Student: The target is a bacterial SEFIR domain-containing protein, with this sequence: MNSKTIRRPKVFISYCWTSPEHEEWVLDLAIRLSEGNGIEVVLDKWDLKEGQDKYAFMESMVTSEEIDRVLIICDSGYQIKADKRTGGVGDETQIITPNVYSDTNQEKFIPIVAERDKEGNAFIPAYVKNRIYIDLSKEETFEENYETLLRNIMKAPKYKKPPLG

The starting minibinder is: QSIYAQMQEVMPKQREIYRALRVLFQLIINSDGPRAEAYRARQKEVAEELREKRREMRALRRRQ

In silico complex, binder last:
């Protein structure tokens, strides 16, 4: 019986407040990860408090060893804001910036496709365009792809050393 | 009955559905072949029920 080296996976979900429908979709995912699979979930909307530096908060989540995976929820709003930030336009704090993304171990990030346009195209920010993503946009494939997401998340907490005493 | 109270009645049902999905996931990863596929089929059915309950919760929230 050795419980001190295995920890509950902890994930940060980065998403844009594009619409009430999208916010509910993200909430549904977060609750399912948490209540359905025992994953500790951090949301930027939930956990960024008044007076906190929004950029510093995001950077701390992305660089923290306590956060095993960062889920990038790719919808139309996220793509627009992320791509504007890449071009140096706007002071956007709802998305992970290109600089923070590029300075972090890429295995930590999981791009998730939340919706597609009428032609079936995903809304993927330029800085993750060449990454393999997990597609949760279609009901018929949602459960299969959700299982893939879970298997990735569950592999993240390798045995960790106890805190140095 | 208030909308808040109606939401409090739906939440336990959703929790039961999430628990079932958790059990099904464990059964899937500890099975293979036709057994795992049978669990995945049940998971799809339970997931449809979840989507229905989530729709119900969204409708209640829009009335607040």
């Amino acid at each position: 019986m050795n419980s001190k080296t295995i920890r509950r996976p902890k994930v940060f979900i980065s998403y844009c407040w594009t619409s009430p429908e999208h916010e509910e979709w993200v909430l549904d995912l977060a609750i399912r990860l948490s209540e359905g699979n025992g994953i500790e979930v951090v949301l930027d909307k939930w956990d960024l408090k008044e007076g906190q530096d929004k950029y510093a908060f995001m950077e701390s989540m992305v660089t923290s060893e306590e956060i095993d995976r960062v889920l990038i929820i790719c919808d139309s709003g996220y793509q627009i804001k992320a791509d504007k930030r890449t071009g140096g336009v706007g002071d956007e704090t709802q998305i992970i910036t290109p600089n923070v993304y590029s300075d972090t171990n890429q295995e930590k990030f999981i791009p998730i496709v939340a919706e597609r346009d009428k032609e079936g195209n995903a809304f993927i920010p330029a800085y993750v365009k060449n990454r393999i993503y997990i597609d949760l946009s279609k009901e018929e494939t949602f459960e299969e792809n959700y299982e893939t997401l879970l298997r990735n998340i569950m592999k993240a907490p390798k045995y960790k050393k106890p805190p140095l005493g | 009955q208030s909308i808040y109270a109606q939401m409090q009645e739906v939440m336990p049902k959703q929790r039961e559905i999430y628990r079932a999905l958790r059990v099904l996931f464990q059964l899937i990863i500890n099975s293979d072949g036709p057994r795992a596929e049978a669990y995945r089929a049940r998971q799809k059915e339970v997931a449809e029920e979840l989507r229905e309950k989530r729709r119900e919760m969204r409708a209640l929230r829009r009335r607040q």

Tutor: All structures and binding outcomes here are computational estimates, and none has been measured.

Student: What is your verdict on R54->P in the binder: a help, a hindrance, or neither?

Tutor: A predicted hindrance, with no reliable pose. R54, in helix 2, lies against the target's D28 and forms a salt bridge with it. Proline removes the charge and probably disturbs the helix.

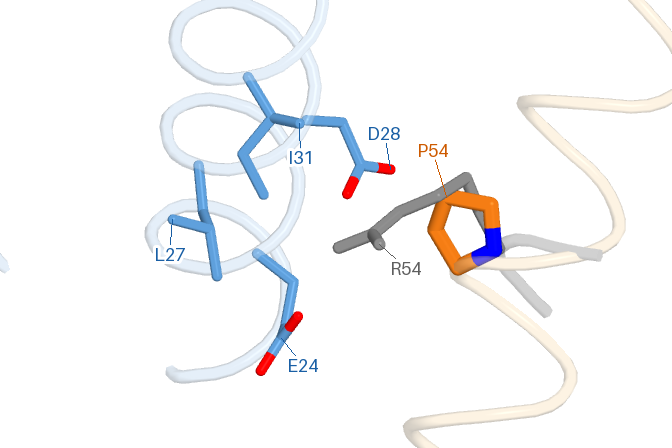
R54->P near the target's E24, L27, D28 and I31, with the old side chain gray, the new one orange and target residues blue. The close-ups each come from a single predicted structure, whose polar contacts are dashed; the description keeps to bonds found in a majority of the models.

Student: Tell me if R40->F compromises binding.

Tutor: No, predicted binding is about the same. R40, in helix 2, pairs with the target's E147 but sits near its like-charged R151. Phenylalanine rests against both and the target's M154. The pose shifts, gaining helix 1 contacts while the binder's R54 and R58 lose some, so the effects may cancel. The parent sequence, our best so far, stays.

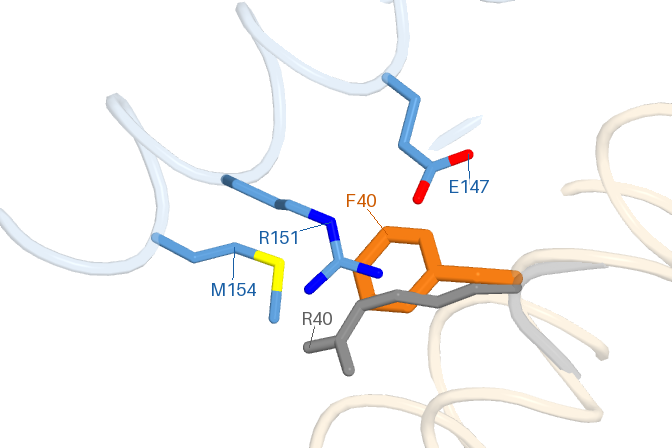
R40->F beside the target's E147, R151 and M154.

Student: Could Y18->K with A47->Y cost the binder some grip?

Tutor: Yes, the predicted grip loosens sharply, and the pose becomes uncertain. Y18, in helix 1, covers the target's I31, R32, E35 and G36, while A47, in helix 2, sits against its E143. Losing a broad ring or crowding a small site could each be responsible.

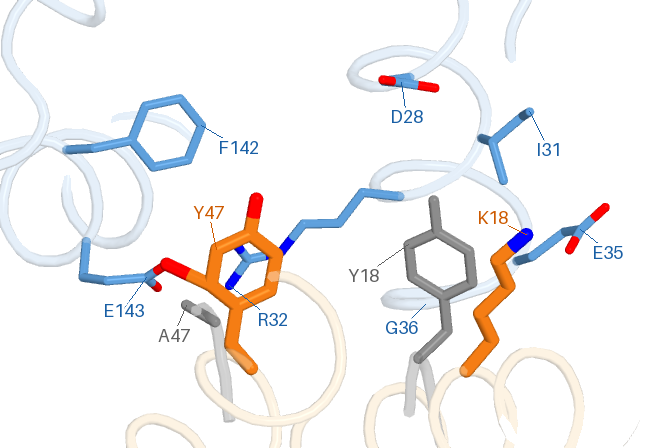
Y18->K and A47->Y with the target's D28, I31, R32, E35, G36, F142 and E143.

Student: Is I28->K with A47->Y a gain-of-affinity pair?

Tutor: No, predicted affinity falls steeply, with no dependable pose. I28, in helix 1, only grazes the target's E147 and R151. Sharing A47->Y with the previous variant makes that change a suspect, but neither variant isolates it.

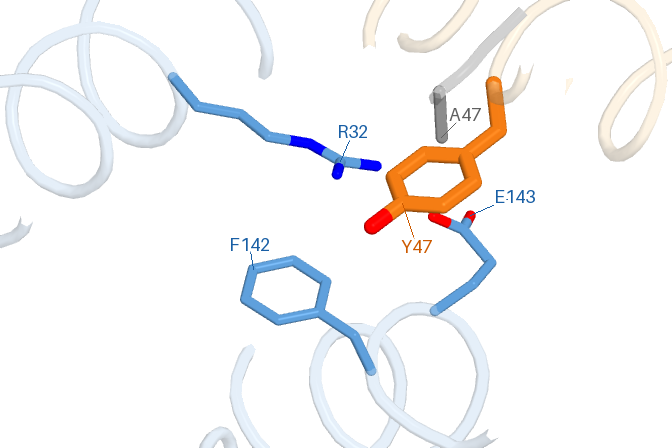
A47->Y near the target's R32, F142 and E143.

Student: Do R15->L and L21->Y together help, hinder, or neither?

Tutor: They are predicted to hinder, leaving the placement unclear. In helix 1, R15 brushes the target's E35 and L21 leans on its R32. Tyrosine may be too bulky there, though either change could be at fault.

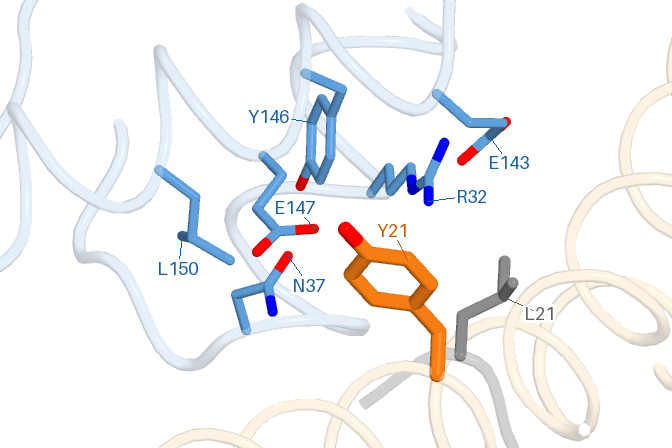
L21->Y among the target's R32, N37, E143, Y146, E147 and L150.

Student: Tell me whether R62->T compromises binding.

Tutor: Yes, computed binding weakens and no pose is convincing. R62, near the end of helix 2, has no lasting contact with the target, so the contacts don't explain this.

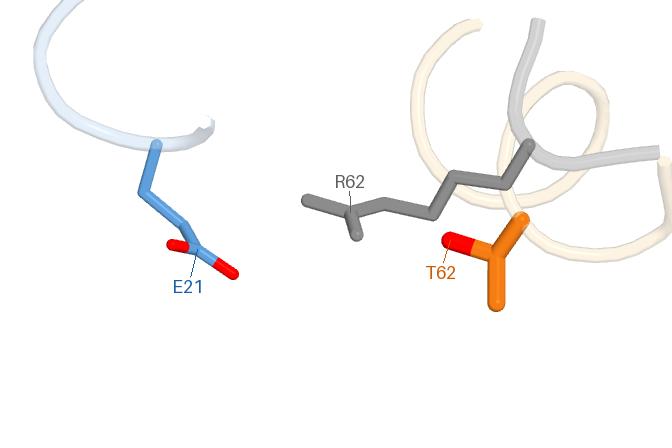
R62->T near the target's E21.

Student: Could R54->K loosen the grip?

Tutor: Yes, the modelled grip loosens, without a trustworthy pose. Lysine keeps the charge and suits a helix, so the target's D28 seems to favor arginine's reach and flat, hydrogen-bonding tip.

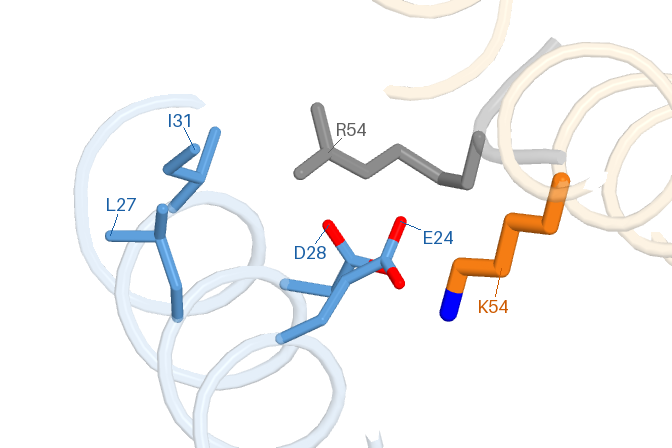
R54->K near the target's E24, L27, D28 and I31.

Student: Is R51->T a gain-of-affinity change?

Tutor: No, it reduces predicted affinity and leaves the pose unsettled. R51, in helix 2, forms a salt bridge with E139 in a target loop. Short, neutral threonine presumably cannot replace that.

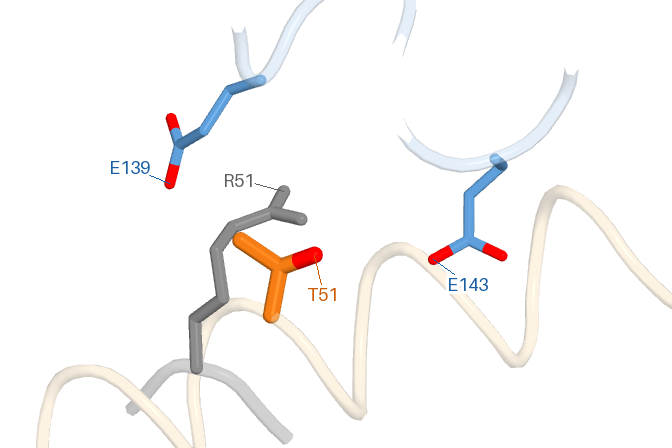
R51->T near the target's E139 and E143.

Student: What is your verdict on R15->T?

Tutor: Neither help nor hindrance, by prediction. The faint touch on the target's E35 disappears, and the binder's R40 settles against the target's E147. R15 seems dispensable in this pose, and the parent sequence stays.

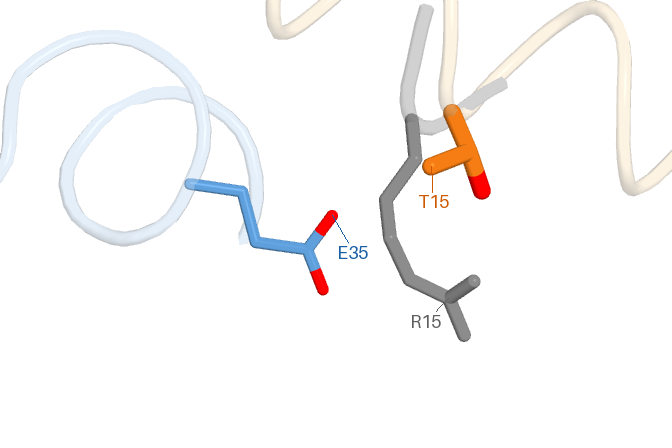
R15->T near the target's E35.

Student: Tell me if I29->E compromises binding.

Tutor: Yes, predicted binding suffers. I29, in helix 1, rests on the target's R151. Glutamate makes a salt bridge there but approaches the target's negative E147, and that repulsion may outweigh the gain. The binder's Q43 also gains a hydrogen bond to E147, while its K44 leaves the target's E143.

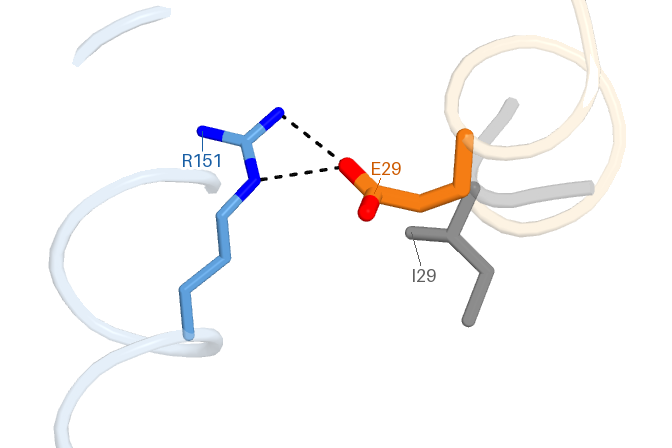
I29->E beside the target's R151.

Student: Could L21->H cost some grip?

Tutor: Yes, a great deal in the prediction, and no clear pose remains. Leucine's nonpolar side chain lies along the target's R32, and a rigid, polar ring probably fits that spot poorly.

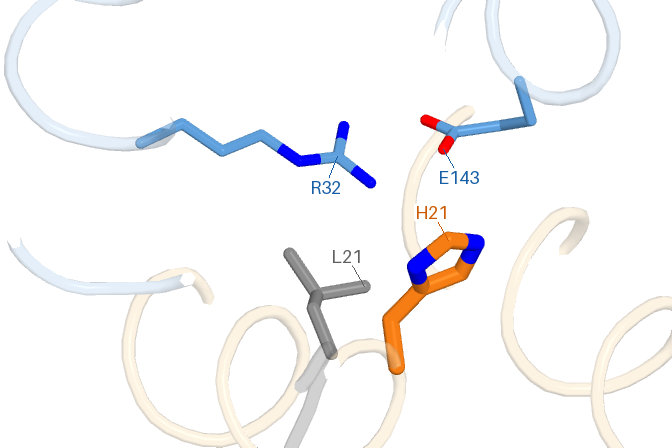
L21->H near the target's R32 and E143.

Student: Does I28->T gain affinity?

Tutor: No, expected affinity drops, and the pose is doubtful. The light contacts with the target's E147 and R151 hardly explain that. Perhaps isoleucine helps hold the binder's helices together.

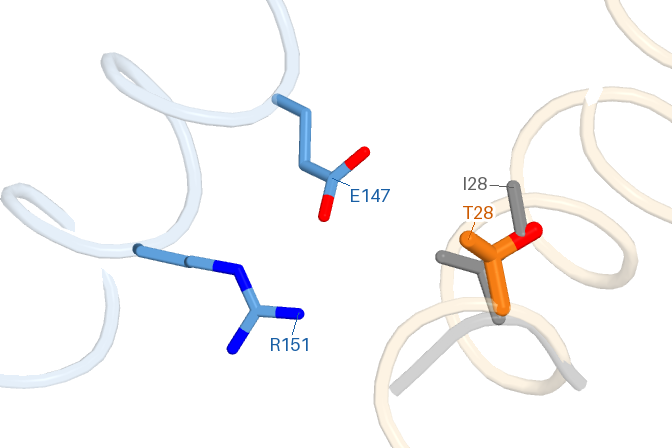
I28->T near the target's E147 and R151.

Student: Is E48->A a help, a hindrance, or neither?

Tutor: A predicted help, and it joins the parent sequence. Neither residue at this helix 2 position holds a steady target contact, but the binder's R54 gains a hydrogen bond to the backbone of the target's D28. The benefit may be indirect: alanine favors helices, and less negative charge could suit this acidic surface.

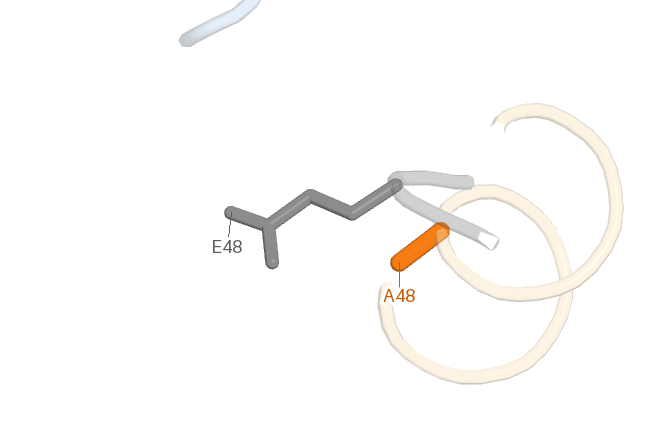
E48->A, with no target residue close enough to be drawn.

Student: Tell me if A47->Y alone compromises the new parent sequence.

Tutor: Yes, predicted binding is badly compromised, with no credible pose. Tyrosine probably cannot fit where alanine meets the target's E143. That could account for both earlier pairs containing it, without clearing their other changes.

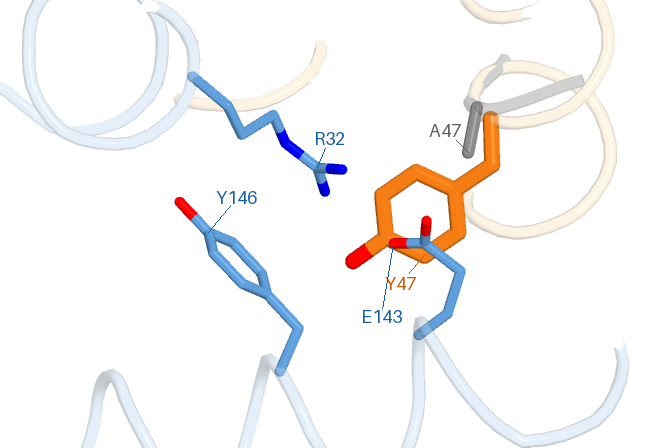
A47->Y near the target's R32, E143 and Y146.

Student: Could R22->K weaken the grip?

Tutor: No, the predicted grip stays much as before, so the parent sequence stands. This helix 1 position loses its hydrogen bond to the backbone of the target's E35, but keeps its packing and backbone hydrogen bond with the target's G36. Arginine's tip apparently adds little.

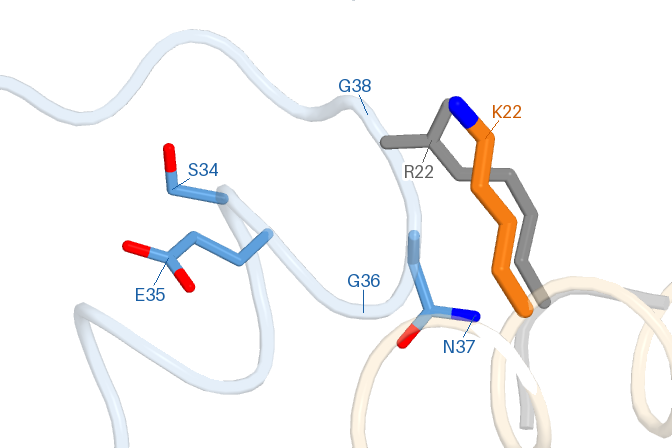
R22->K beside the target's S34 to G38.

Student: Is R54->Y with R58->I a gain-of-affinity pair?

Tutor: No, computed affinity plunges, and the pose is unresolved. Both helix 2 arginines form salt bridges with the target's D28, and R58 also rests on its E24. Neutral replacements likely suit this acidic patch poorly, though their shares can't be separated.

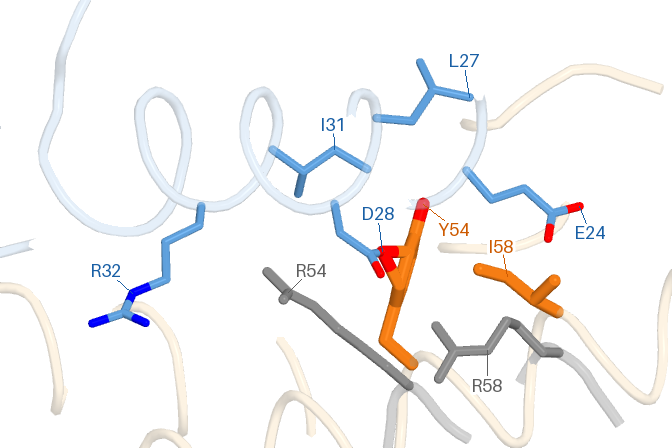
R54->Y and R58->I near the target's E24, L27, D28, I31 and R32.

Student: And your verdict on R22->A with Q43->L?

Tutor: A hindrance, as modelled. The binder's R22 leaves the target's E35 and G36, and Q43, in helix 2, gives up glancing contacts with the target's R32 and E143. In a different pose, alanine meets the target's V70 and leucine its T86, I95 and I96. Added hydrophobic surface may encourage the move, but neither change is isolated.

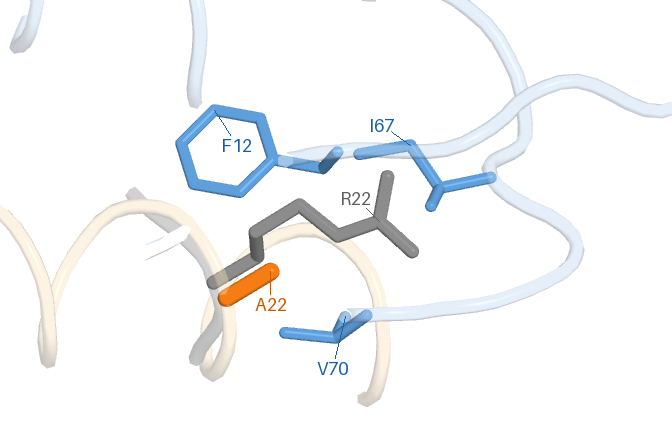
R22->A near the target's F12, I67 and V70.

Student: Tell me if R22->G compromises binding.

Tutor: It doesn't; predicted binding strengthens greatly, and the parent sequence takes it up. Glycine just skims the target's G36 and N37, and the pose shifts. The binder's Q14 now hydrogen-bonds to the target's D28, and its R15 lies on the target's I31 and pairs with E35. The binder's Y18 and L21 lose some contacts. Having no side chain may let helix 1 settle better, a benefit not seen with lysine or with alanine alongside Q43->L.

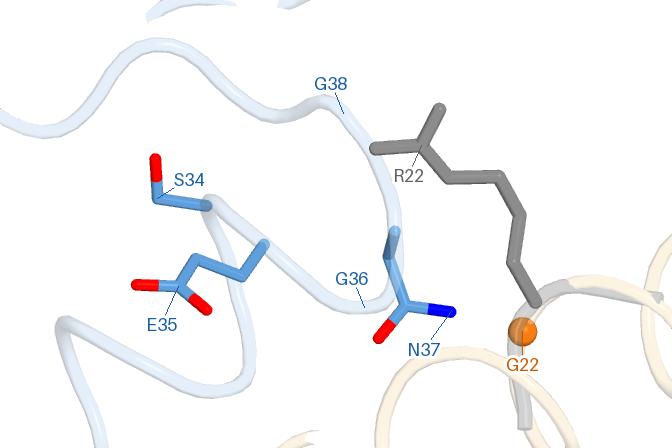
R22->G beside the target's S34 to G38.

Student: Could Q14->I with I29->V cost some grip?

Tutor: No, the predicted grip tightens, and both are kept. In helix 1, position 14 loses its hydrogen bond to the target's D28, while valine grazes the target's R151 much as isoleucine does. These contacts don't explain the gain, and neither change can take the credit alone.

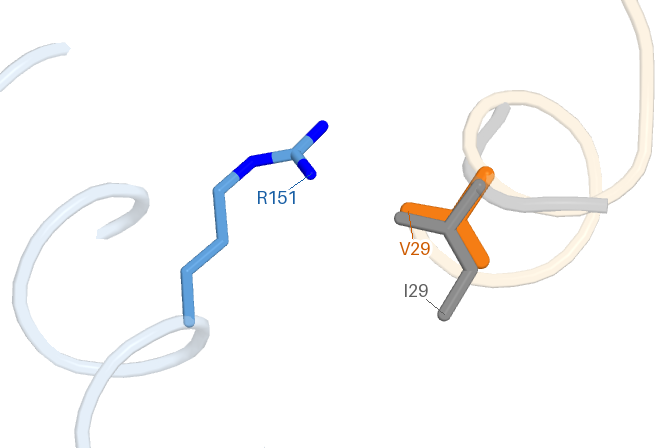
I29->V beside the target's R151.

Student: Which design is best overall?

Tutor: The one carrying Q14->I, R22->G, I29->V and E48->A, predicted to bind far better than the start, with a confident interface: QSIYAQMQEVMPKIREIYRALGVLFQLIVNSDGPRAEAYRARQKEVAAELREKRREMRALRRRQ

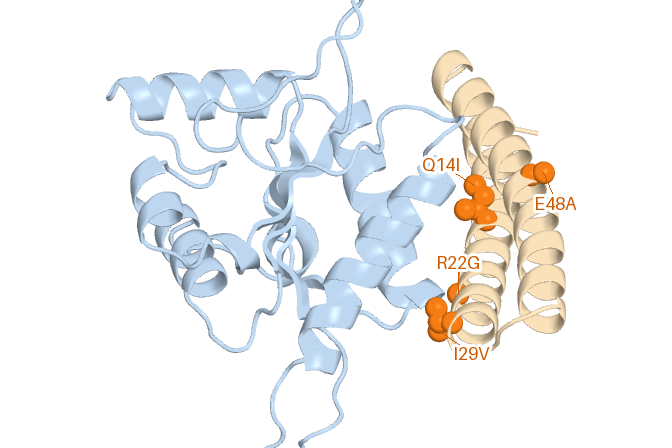
The final complex, with the target pale blue, the binder pale orange and side chains that differ from the start as orange spheres.

Student: What does this target want from a binder?

Tutor: The predictions favor arginines facing its acidic residues. In the final model, the binder's R15 and R19 pair with the target's E35, R40 with E147, R54 with D28 and E143, R55 and R58 with E139, and R61 with E24. The binder's R51 also lies against the target's E139. Aromatic rings supply broad packing: the binder's Y18 covers the target's D28, I31 and R32 and hydrogen-bonds to D28, while its F25 covers the target's E147, L150 and R151.

Elsewhere on the binder, the predictions favor glycine at 22, alanine at 47 and 48, and nonpolar side chains at 21, 28 and 29. They disfavor bulk at 47, histidine at 21, glutamate at 29, threonine at 28, 51 or 62, and replacing R54, even with lysine.